Recognizing a strand-and-loop surface on a PepSY domain

A surface that mixes hydrocarbon with charged and polar groups poses a double problem: a partner must cover the greasy parts while replacing the hydrogen bonds that the polar parts made with water. The PepSY domain-containing protein from Sphingomonas presented such a site, built from strands and adjoining loops, to a helical minibinder of 90 residues. All structures and effects on binding described here came from a structure prediction model, and none from laboratory experiment.

Target sequence: MNFDRAGWAAERGNYDGESRRGGMVAQLDDAGITVGAARETVRSLLGEPDSTGPAADIYFLGRSATGPSFETYRIDYDSAGKVRAARVQRS

Starting binder sequence: SSKKRKAKIKKILRKYTKYQIKFVVTYEDKGKKSKKSLSKDLKAFLELHEKGKGMTEDEFVDEIEKEFGDDPEKIEKMFKKMAKEVKKLD

Folding the sequences together gives this model.
Amino acid sequence: MNFDRAGWAAERGNYDGESRRGGMVAQLDDAGITVGAARETVRSLLGEPDSTGPAADIYFLGRSATGPSFETYRIDYDSAGKVRAARVQRS
Amino acid sequence: SSKKRKAKIKKILRKYTKYQIKFVVTYEDKGKKSKKSLSKDLKAFLELHEKGKGMTEDEFVDEIEKEFGDDPEKIEKMFKKMAKEVKKLD
Repeated sequence: MNFDRAGWAAERGNYDGESRRGGMVAQLDDAGITVGAARETVRSLLGEPDSTGPAADIYFLGRSATGPSFETYRIDYDSAGKVRAARVQRS
Repeated sequence: SSKKRKAKIKKILRKYTKYQIKFVVTYEDKGKKSKKSLSKDLKAFLELHEKGKGMTEDEFVDEIEKEFGDDPEKIEKMFKKMAKEVKKLD
């Protein structure tokens, strides 16, 4: 139910396949990662993203057990720096 | 041996995972024009990554060897090109 911020932070840089972050994604909306949230609020809650662009932050969620596939949590921001969309993306 | 060579290639894949993530995320949704500046090897890797989404790691290593040759040093050079390309995005 409650977002485990410390557990999320502990997985930063864990590129060895399995990650606890995948199981935490369901709590992010209730924790404040919603449309309209400020980018600063997202960064405060989730820490430094694994990849970032002008209008997006990307958090690694783990590599697939079956091969090269991985999942990311991608947060897109509008021109005012507010969350426009946040979703799990399989790549 | 074949098993030892594959283990080296797996280590190389894991060593460069950070750059693979950024590279794939950046280019998987881009059109042909955006990919035009990428080297032949990097374009081939994007195609291979898409093909590999249903594969085991062993199967994916087999496809890497088929596409890029079985020399771990040569394969690592391709990933170094990928890392260089990704660093331009920052």

Each design was made by mutating the template, meaning the best binder up to that point, and was compared with it.

The first design put leucine in place of both Glu57 and Phe60 in the binder's fourth helix. The glutamate had grazed target Thr66 and Gly67, and the phenylalanine had rested on target Pro68. Per the model, the pair probably lowered affinity, and it was dropped. The complex could not be placed reliably, so no new contacts could be read and neither mutation could be singled out.

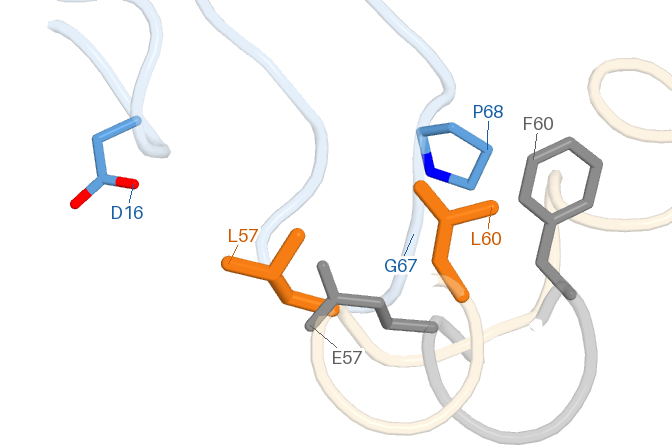
Leucine in place of binder Glu57 and Phe60 near target Gly67 and Pro68, with old side chains gray, new ones orange and target residues blue. Throughout, dashed lines are the polar contacts of just the one model drawn; a bond that most other predictions lack is treated as absent in the text.

The next design changed the first helix, with tyrosine in place of Leu13, which had no lasting target contact, and valine in place of Ile21, which lay against target Tyr15, Phe60 and Phe70. As modeled, this enhanced binding, and it became the template. Tyr13 lay along target Arg63 and hydrogen-bonded to it, while Val21 kept both phenylalanines. Tyrosine plausibly suited the arginine by offering both a flat face and a hydroxyl, although valine may have contributed.

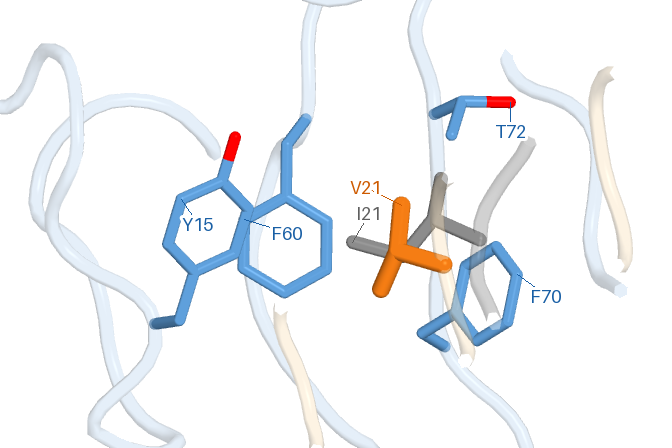
Valine in place of binder Ile21, with target Tyr15, Phe60 and Phe70.

Isoleucine was then put in place of Lys18, which leaned on target Tyr15, and serine in place of Asp29, which formed a salt bridge with target Arg74. Predicted affinity was neither raised nor lowered, and the template stood. Ile18 touched target Tyr15 and Asp50, while Ser29 made no lasting contact. Either the salt bridge was worth little or the isoleucine offset its loss.

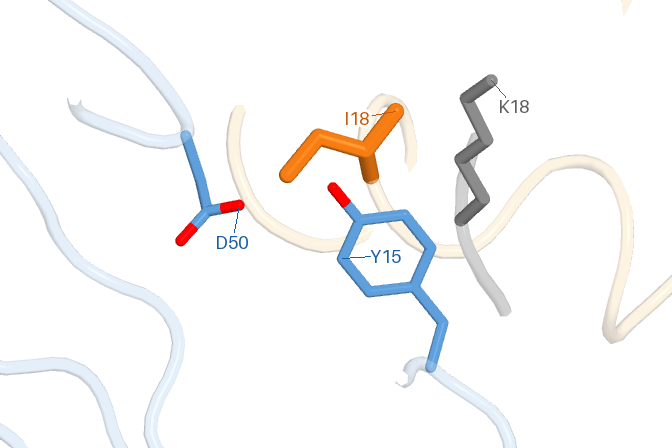
Isoleucine in place of binder Lys18, with target Tyr15 and Asp50.

Leucine in place of Glu57, whose backbone now hydrogen-bonded to that of target Thr66, was tried alone. It likely favored complex formation and was carried forward. The backbone bond persisted, and binder Thr17 gained contact with target Phe60. The leucine side chain made no new contact, so the reason was unclear, but the result cast suspicion on the binder's Leu60 in the first design.

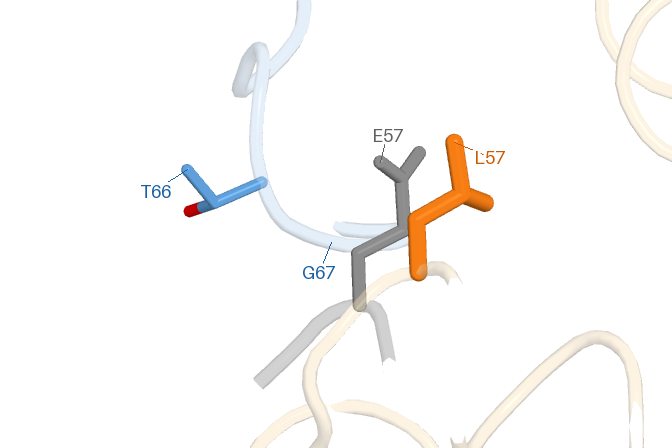
Leucine in place of binder Glu57, with target Thr66 and Gly67.

Next came isoleucine in place of Val24, which touched target Phe70, and methionine in place of Asp29, the partner of target Arg74. Binding was expected to increase, and both mutations entered the template. Ile24 stayed on Phe70, and Met29 exchanged the salt bridge for contact with target Ile58. Binder Val21 also reached target Tyr15, and binder Lys22 bonded to the backbone of target Asp50. Fuller coverage of the hydrophobic strands was a reasonable explanation, though the credit could not be divided.

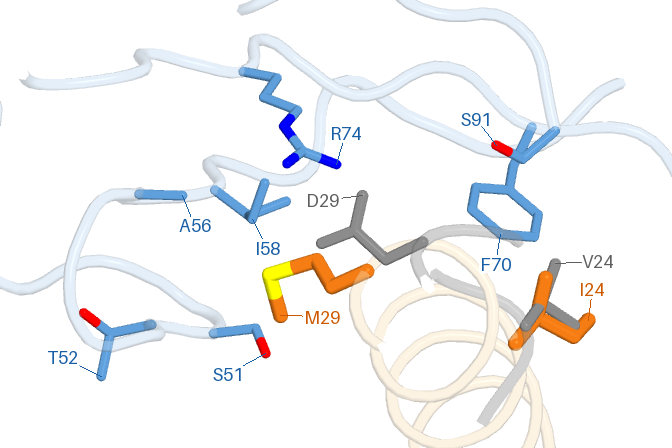
Methionine and isoleucine in place of binder Asp29 and Val24, with target Ile58, Phe70 and Arg74.

Two starting residues were then restored: leucine in place of Tyr13, which engaged target Arg63 and Pro68, and isoleucine in place of Val21, which touched target Tyr15, Phe60 and Phe70. The model indicated much lower affinity, and the template was kept. Ile21 retained those contacts and added target Gly62, but Leu13 only brushed Arg63, and binder Arg14 lost its bond to the backbone of target Ser64. A weaker hold on the loop seemed the likelier cause.

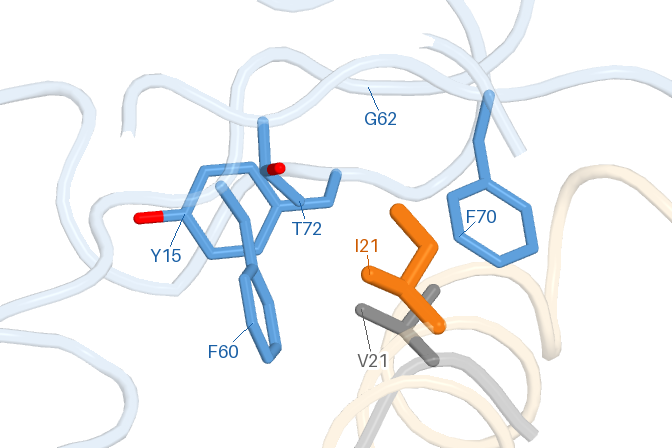
Isoleucine in place of binder Val21, with target Tyr15, Phe60, Gly62 and Phe70.

A single mutation followed, alanine in place of the binder's Phe60, which sat against target Pro68. It appeared in the model to impair binding severely and was discarded. Alanine still touched the proline, yet binder Tyr13 lost its hold on target Arg63. Aromatic rings pair well with proline, and this one may also have supported the neighboring contacts with the loop.

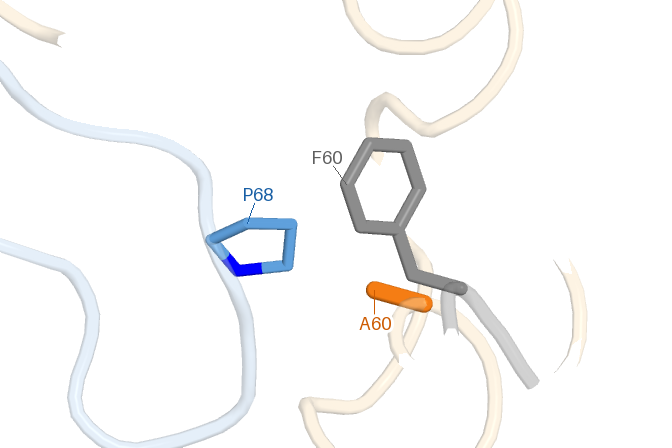
Alanine in place of binder Phe60, with target Pro68.

Phenylalanine in place of Tyr13 removed the hydroxyl that bonded to target Arg63, and came with isoleucine in place of Val21 on the target's aromatic patch. Predicted affinity fell, leaving the template unchanged. Phe13 still lay against target Arg63 and Pro68, and Ile21 touched the same rings as valine. The decline was smaller than with Leu13 and the same Ile21, suggesting that the ring itself helped. The remaining deficit could have come from the missing hydroxyl, the isoleucine or both.

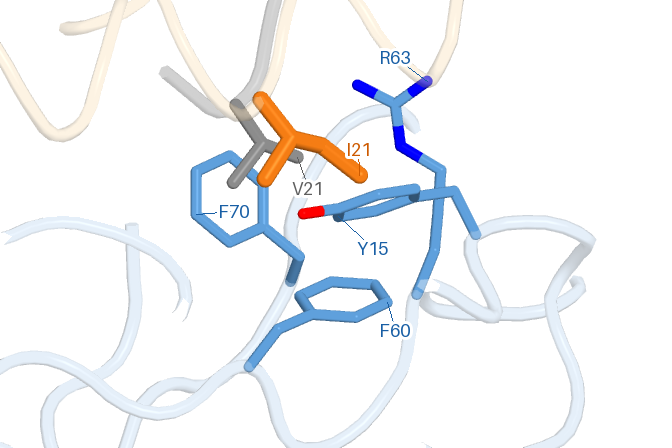
Isoleucine in place of binder Val21, with target Tyr15, Phe60, Arg63 and Phe70.

Methionine was put in place of Glu28, which hydrogen-bonded to target Gln89 and Ser91. This likely disfavored complex formation strongly and was not kept. Met28 found no stable partner, and binder Met29 shifted from target Ile58 toward Arg74 and Gln89. The carboxylate had apparently anchored this end of the helix through bonds that a thioether could not replace.

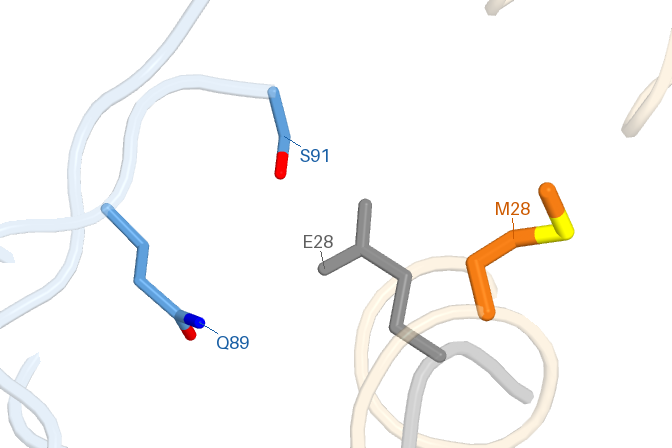
Methionine in place of binder Glu28, with target Gln89 and Ser91.

Another design had aspartate in place of Tyr13, the partner of target Arg63 and Pro68, and glutamate in place of Lys22, which bonded to the backbone of target Asp50. Binding was expected to decrease sharply, so the template remained. Asp13 formed a salt bridge with Arg63, while Glu22 made no lasting contact. Charge pairing may have been a poor substitute for the ring, though an acid near Asp50 could also have cost something.

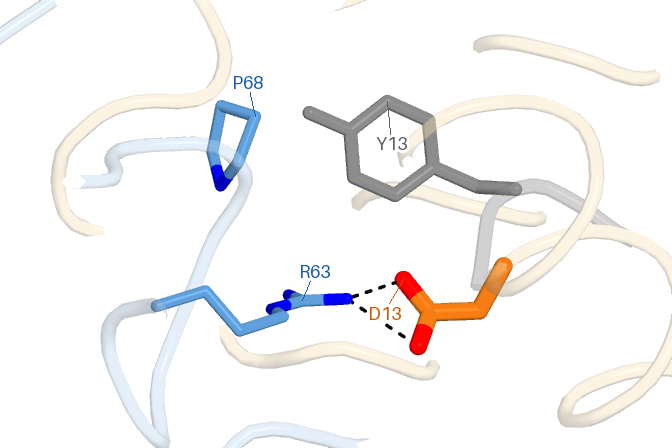
Aspartate in place of binder Tyr13, with target Arg63 and Pro68.

Aspartate was also tried in place of Thr17, which touched target Tyr15 and hydrogen-bonded to target Arg63, along with threonine in place of Leu57, backbone partner of target Thr66. Per the model, affinity probably fell steeply, and both were set aside. Asp17 paired with Arg63 but lay near the like charge of target Asp16, and binder Tyr13 no longer rested on the arginine. Thr57 added a bond to the Thr66 backbone. Repulsion and disturbed packing may have outweighed the new polar contacts.

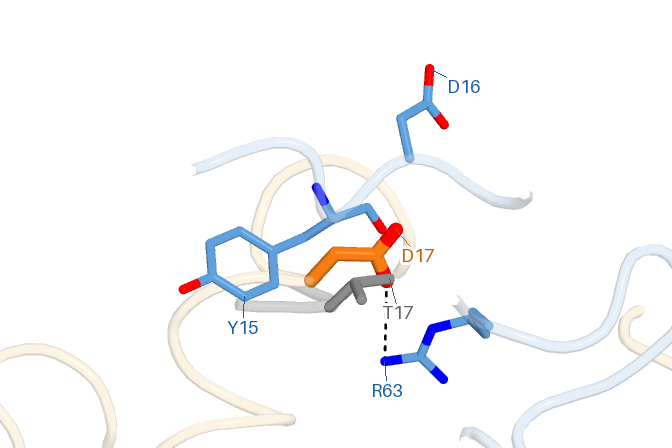
Aspartate in place of binder Thr17, with target Tyr15, Asp16 and Arg63.

The following design placed arginine at Gln20, which hydrogen-bonded to target Arg63, and glutamine at binder Phe60, over target Pro68. Modeled binding was impaired, and the template stood. Arg20 bonded to the backbone of Pro68 but brought positive charge close to Arg63. Gln60 touched target Gly67 and Pro68, and binder Tyr13 let go of Arg63, as it had with Ala60. Either the repulsion or the missing ring could have been responsible.

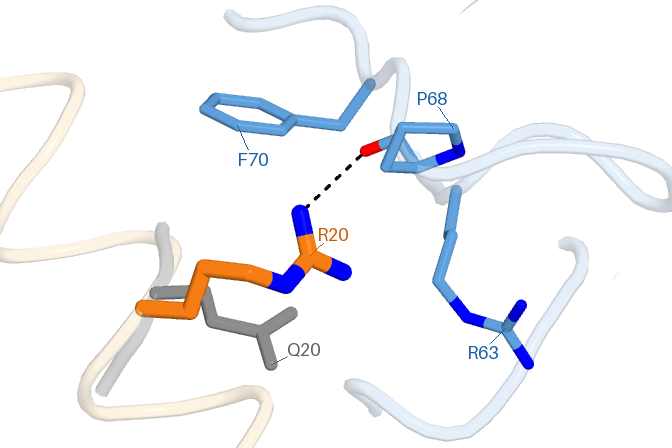
Arginine in place of binder Gln20, with target Arg63, Pro68 and Phe70.

Asparagine in place of Lys18, beside target Tyr15, was combined with aspartate in place of Lys53, a loop residue touching target Ser91. Predicted affinity was lowered, and neither was retained. Asn18 stayed against Tyr15 and Asp53 formed a salt bridge with target Arg90, while binder Arg14 and Lys22 lost their bonds to the target backbone. An exposed ion pair, competing with water, perhaps repaid too little.

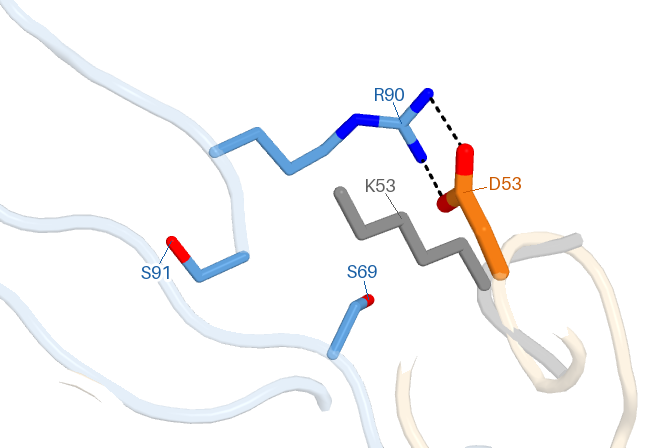
Aspartate in place of binder Lys53, with target Ser69, Arg90 and Ser91.

Lysine in place of Val25, which lay on target Ile58 and Phe70, came with valine in place of binder Phe60, against target Pro68. Together they likely disfavored complex formation by a wide margin and were dropped. Lys25 bonded to target Thr72, Gln89 and Ser91, while binder Glu28 lost its bond to Gln89. Val60 still touched the proline, but binder Tyr13 lost its bond to target Arg63. Partly burying a charge was probably costly, although removing the ring might alone have sufficed.

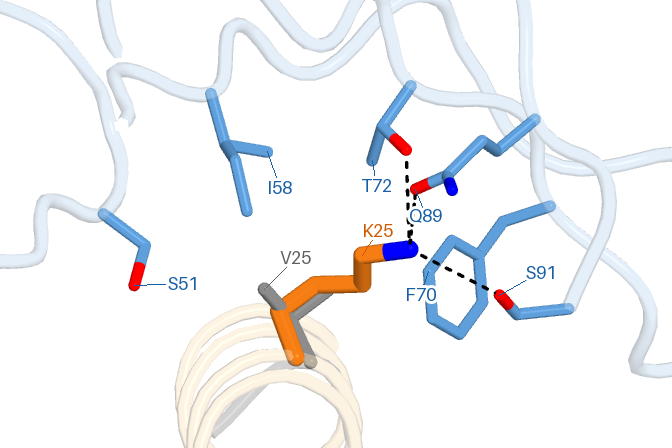
Lysine in place of binder Val25, with target Ile58, Phe70, Thr72, Gln89 and Ser91.

Methionine was next put in place of Ile24, on target Phe70, and asparagine in place of Gly52, a third-helix residue just within reach of target Pro68. Binding was expected to decrease greatly, and the template was kept. Both new residues made much the same contacts as the old, though binder Arg14 and Lys22 lost bonds to the target backbone. The contacts did little to explain so large a change.

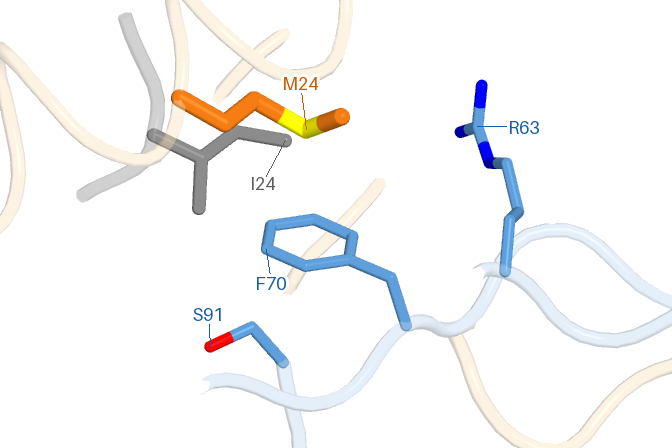
Methionine in place of binder Ile24, with target Arg63, Phe70 and Ser91.

Serine in place of Thr17, which met target Tyr15 and Arg63, was paired with phenylalanine in place of Met29, on target Ile58. Per the model, affinity probably did not change, so the template stayed. Ser17 preserved the bond to Arg63, and Phe29 spread across target Thr52, Gly53, Ala56, Ile58 and Arg74. Binder Glu28, however, lost its bond to target Gln89, so gains and losses may have canceled.

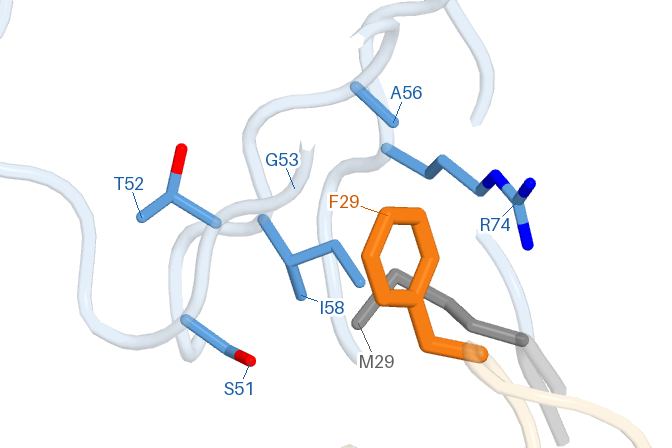
Phenylalanine in place of binder Met29, with target Thr52, Gly53, Ala56, Ile58 and Arg74.

Glutamine was then put in place of both Arg14, which bonded to the backbone of target Ser64 and Gly67 despite lying near Arg63, and Lys18, which touched target Tyr15. The modeled effect was impaired binding, and the pair was discarded. Gln18 kept its contact, but Gln14 disengaged. The arginine's long reach to the loop backbone had seemingly been worth more than relief from charge repulsion.

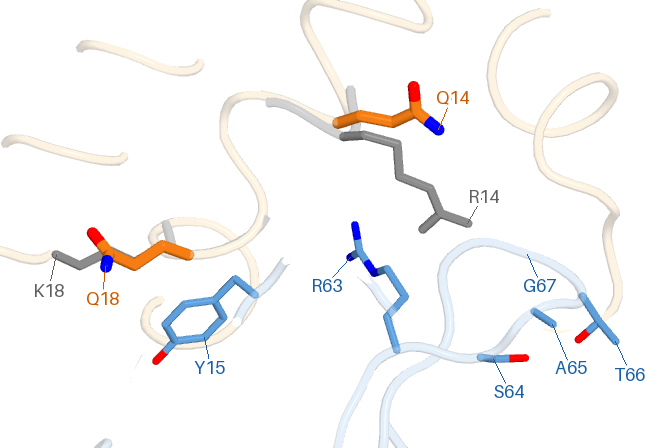
Glutamine in place of binder Arg14 and Lys18, with target Tyr15, Arg63, Ser64 and Gly67.

Glycine in place of Lys32, in a loop, came with glutamate in place of Lys87, in the fifth helix; neither lysine had a lasting target contact. Predicted affinity rose, and this became the template. The new residues also stayed clear of the target, and binder Lys22 lost its bond to target Asp50. The contacts offered no explanation, though loop geometry or reduced positive charge might have mattered.

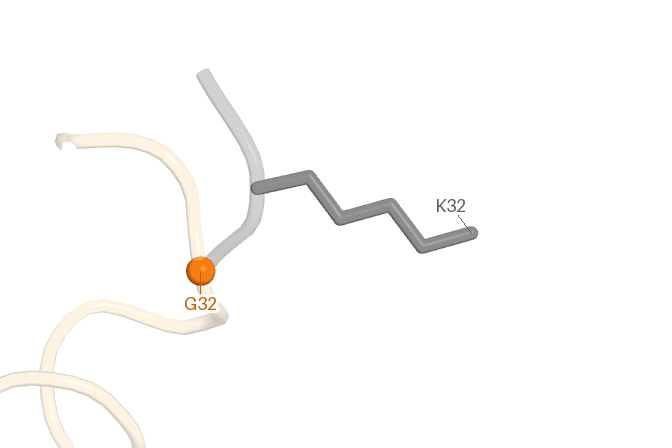
Glycine in place of binder Lys32, with no target residue close enough to be drawn.

That design was the best overall, with a confidently modeled interface and far better predicted binding than the start. It carried Tyr13, Val21, Ile24, Met29, Gly32, Leu57 and Glu87.

Final binder sequence: SSKKRKAKIKKIYRKYTKYQVKFIVTYEMKGGKSKKSLSKDLKAFLELHEKGKGMTLDEFVDEIEKEFGDDPEKIEKMFKKMAKEVEKLD

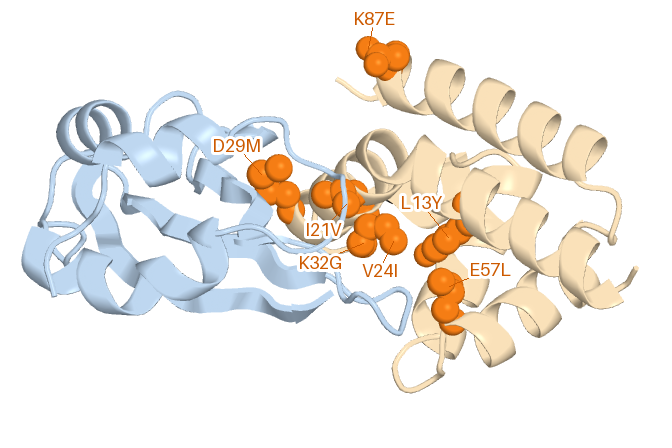
The final complex, with the target pale blue, the binder pale orange and side chains that differ from the start as orange spheres.

The predictions favored a first helix that laid compact hydrophobic side chains, Val21, Ile24 and Val25, over the patch formed by target Tyr15, Ile58, Phe60 and Phe70, with a larger nonpolar residue at binder position 29. At one end, they favored an aromatic residue at binder position 13, best represented by tyrosine, with neutral hydrogen-bonding residues at 17 and 20 around target Arg63 and with Arg14 reaching the loop backbone. At the other, they favored binder Glu28 bonded to target Gln89 and Ser91. Binder Phe60 against target Pro68 and Leu57 beside target Thr66 completed the preferred arrangement, along with binder His49, which touched the target but was never varied.

The clearest things to avoid, each computed to be costly as a lone mutation, were stripping the binder's Phe60 to alanine and exchanging Glu28 for methionine. Evidence from paired mutations also argued against acids at binder positions 13, 17 and 53 and against positive charges at 20 and 25. No design that added a salt bridge improved predicted binding, and the model instead favored close nonpolar fit bordered by well-placed hydrogen bonds.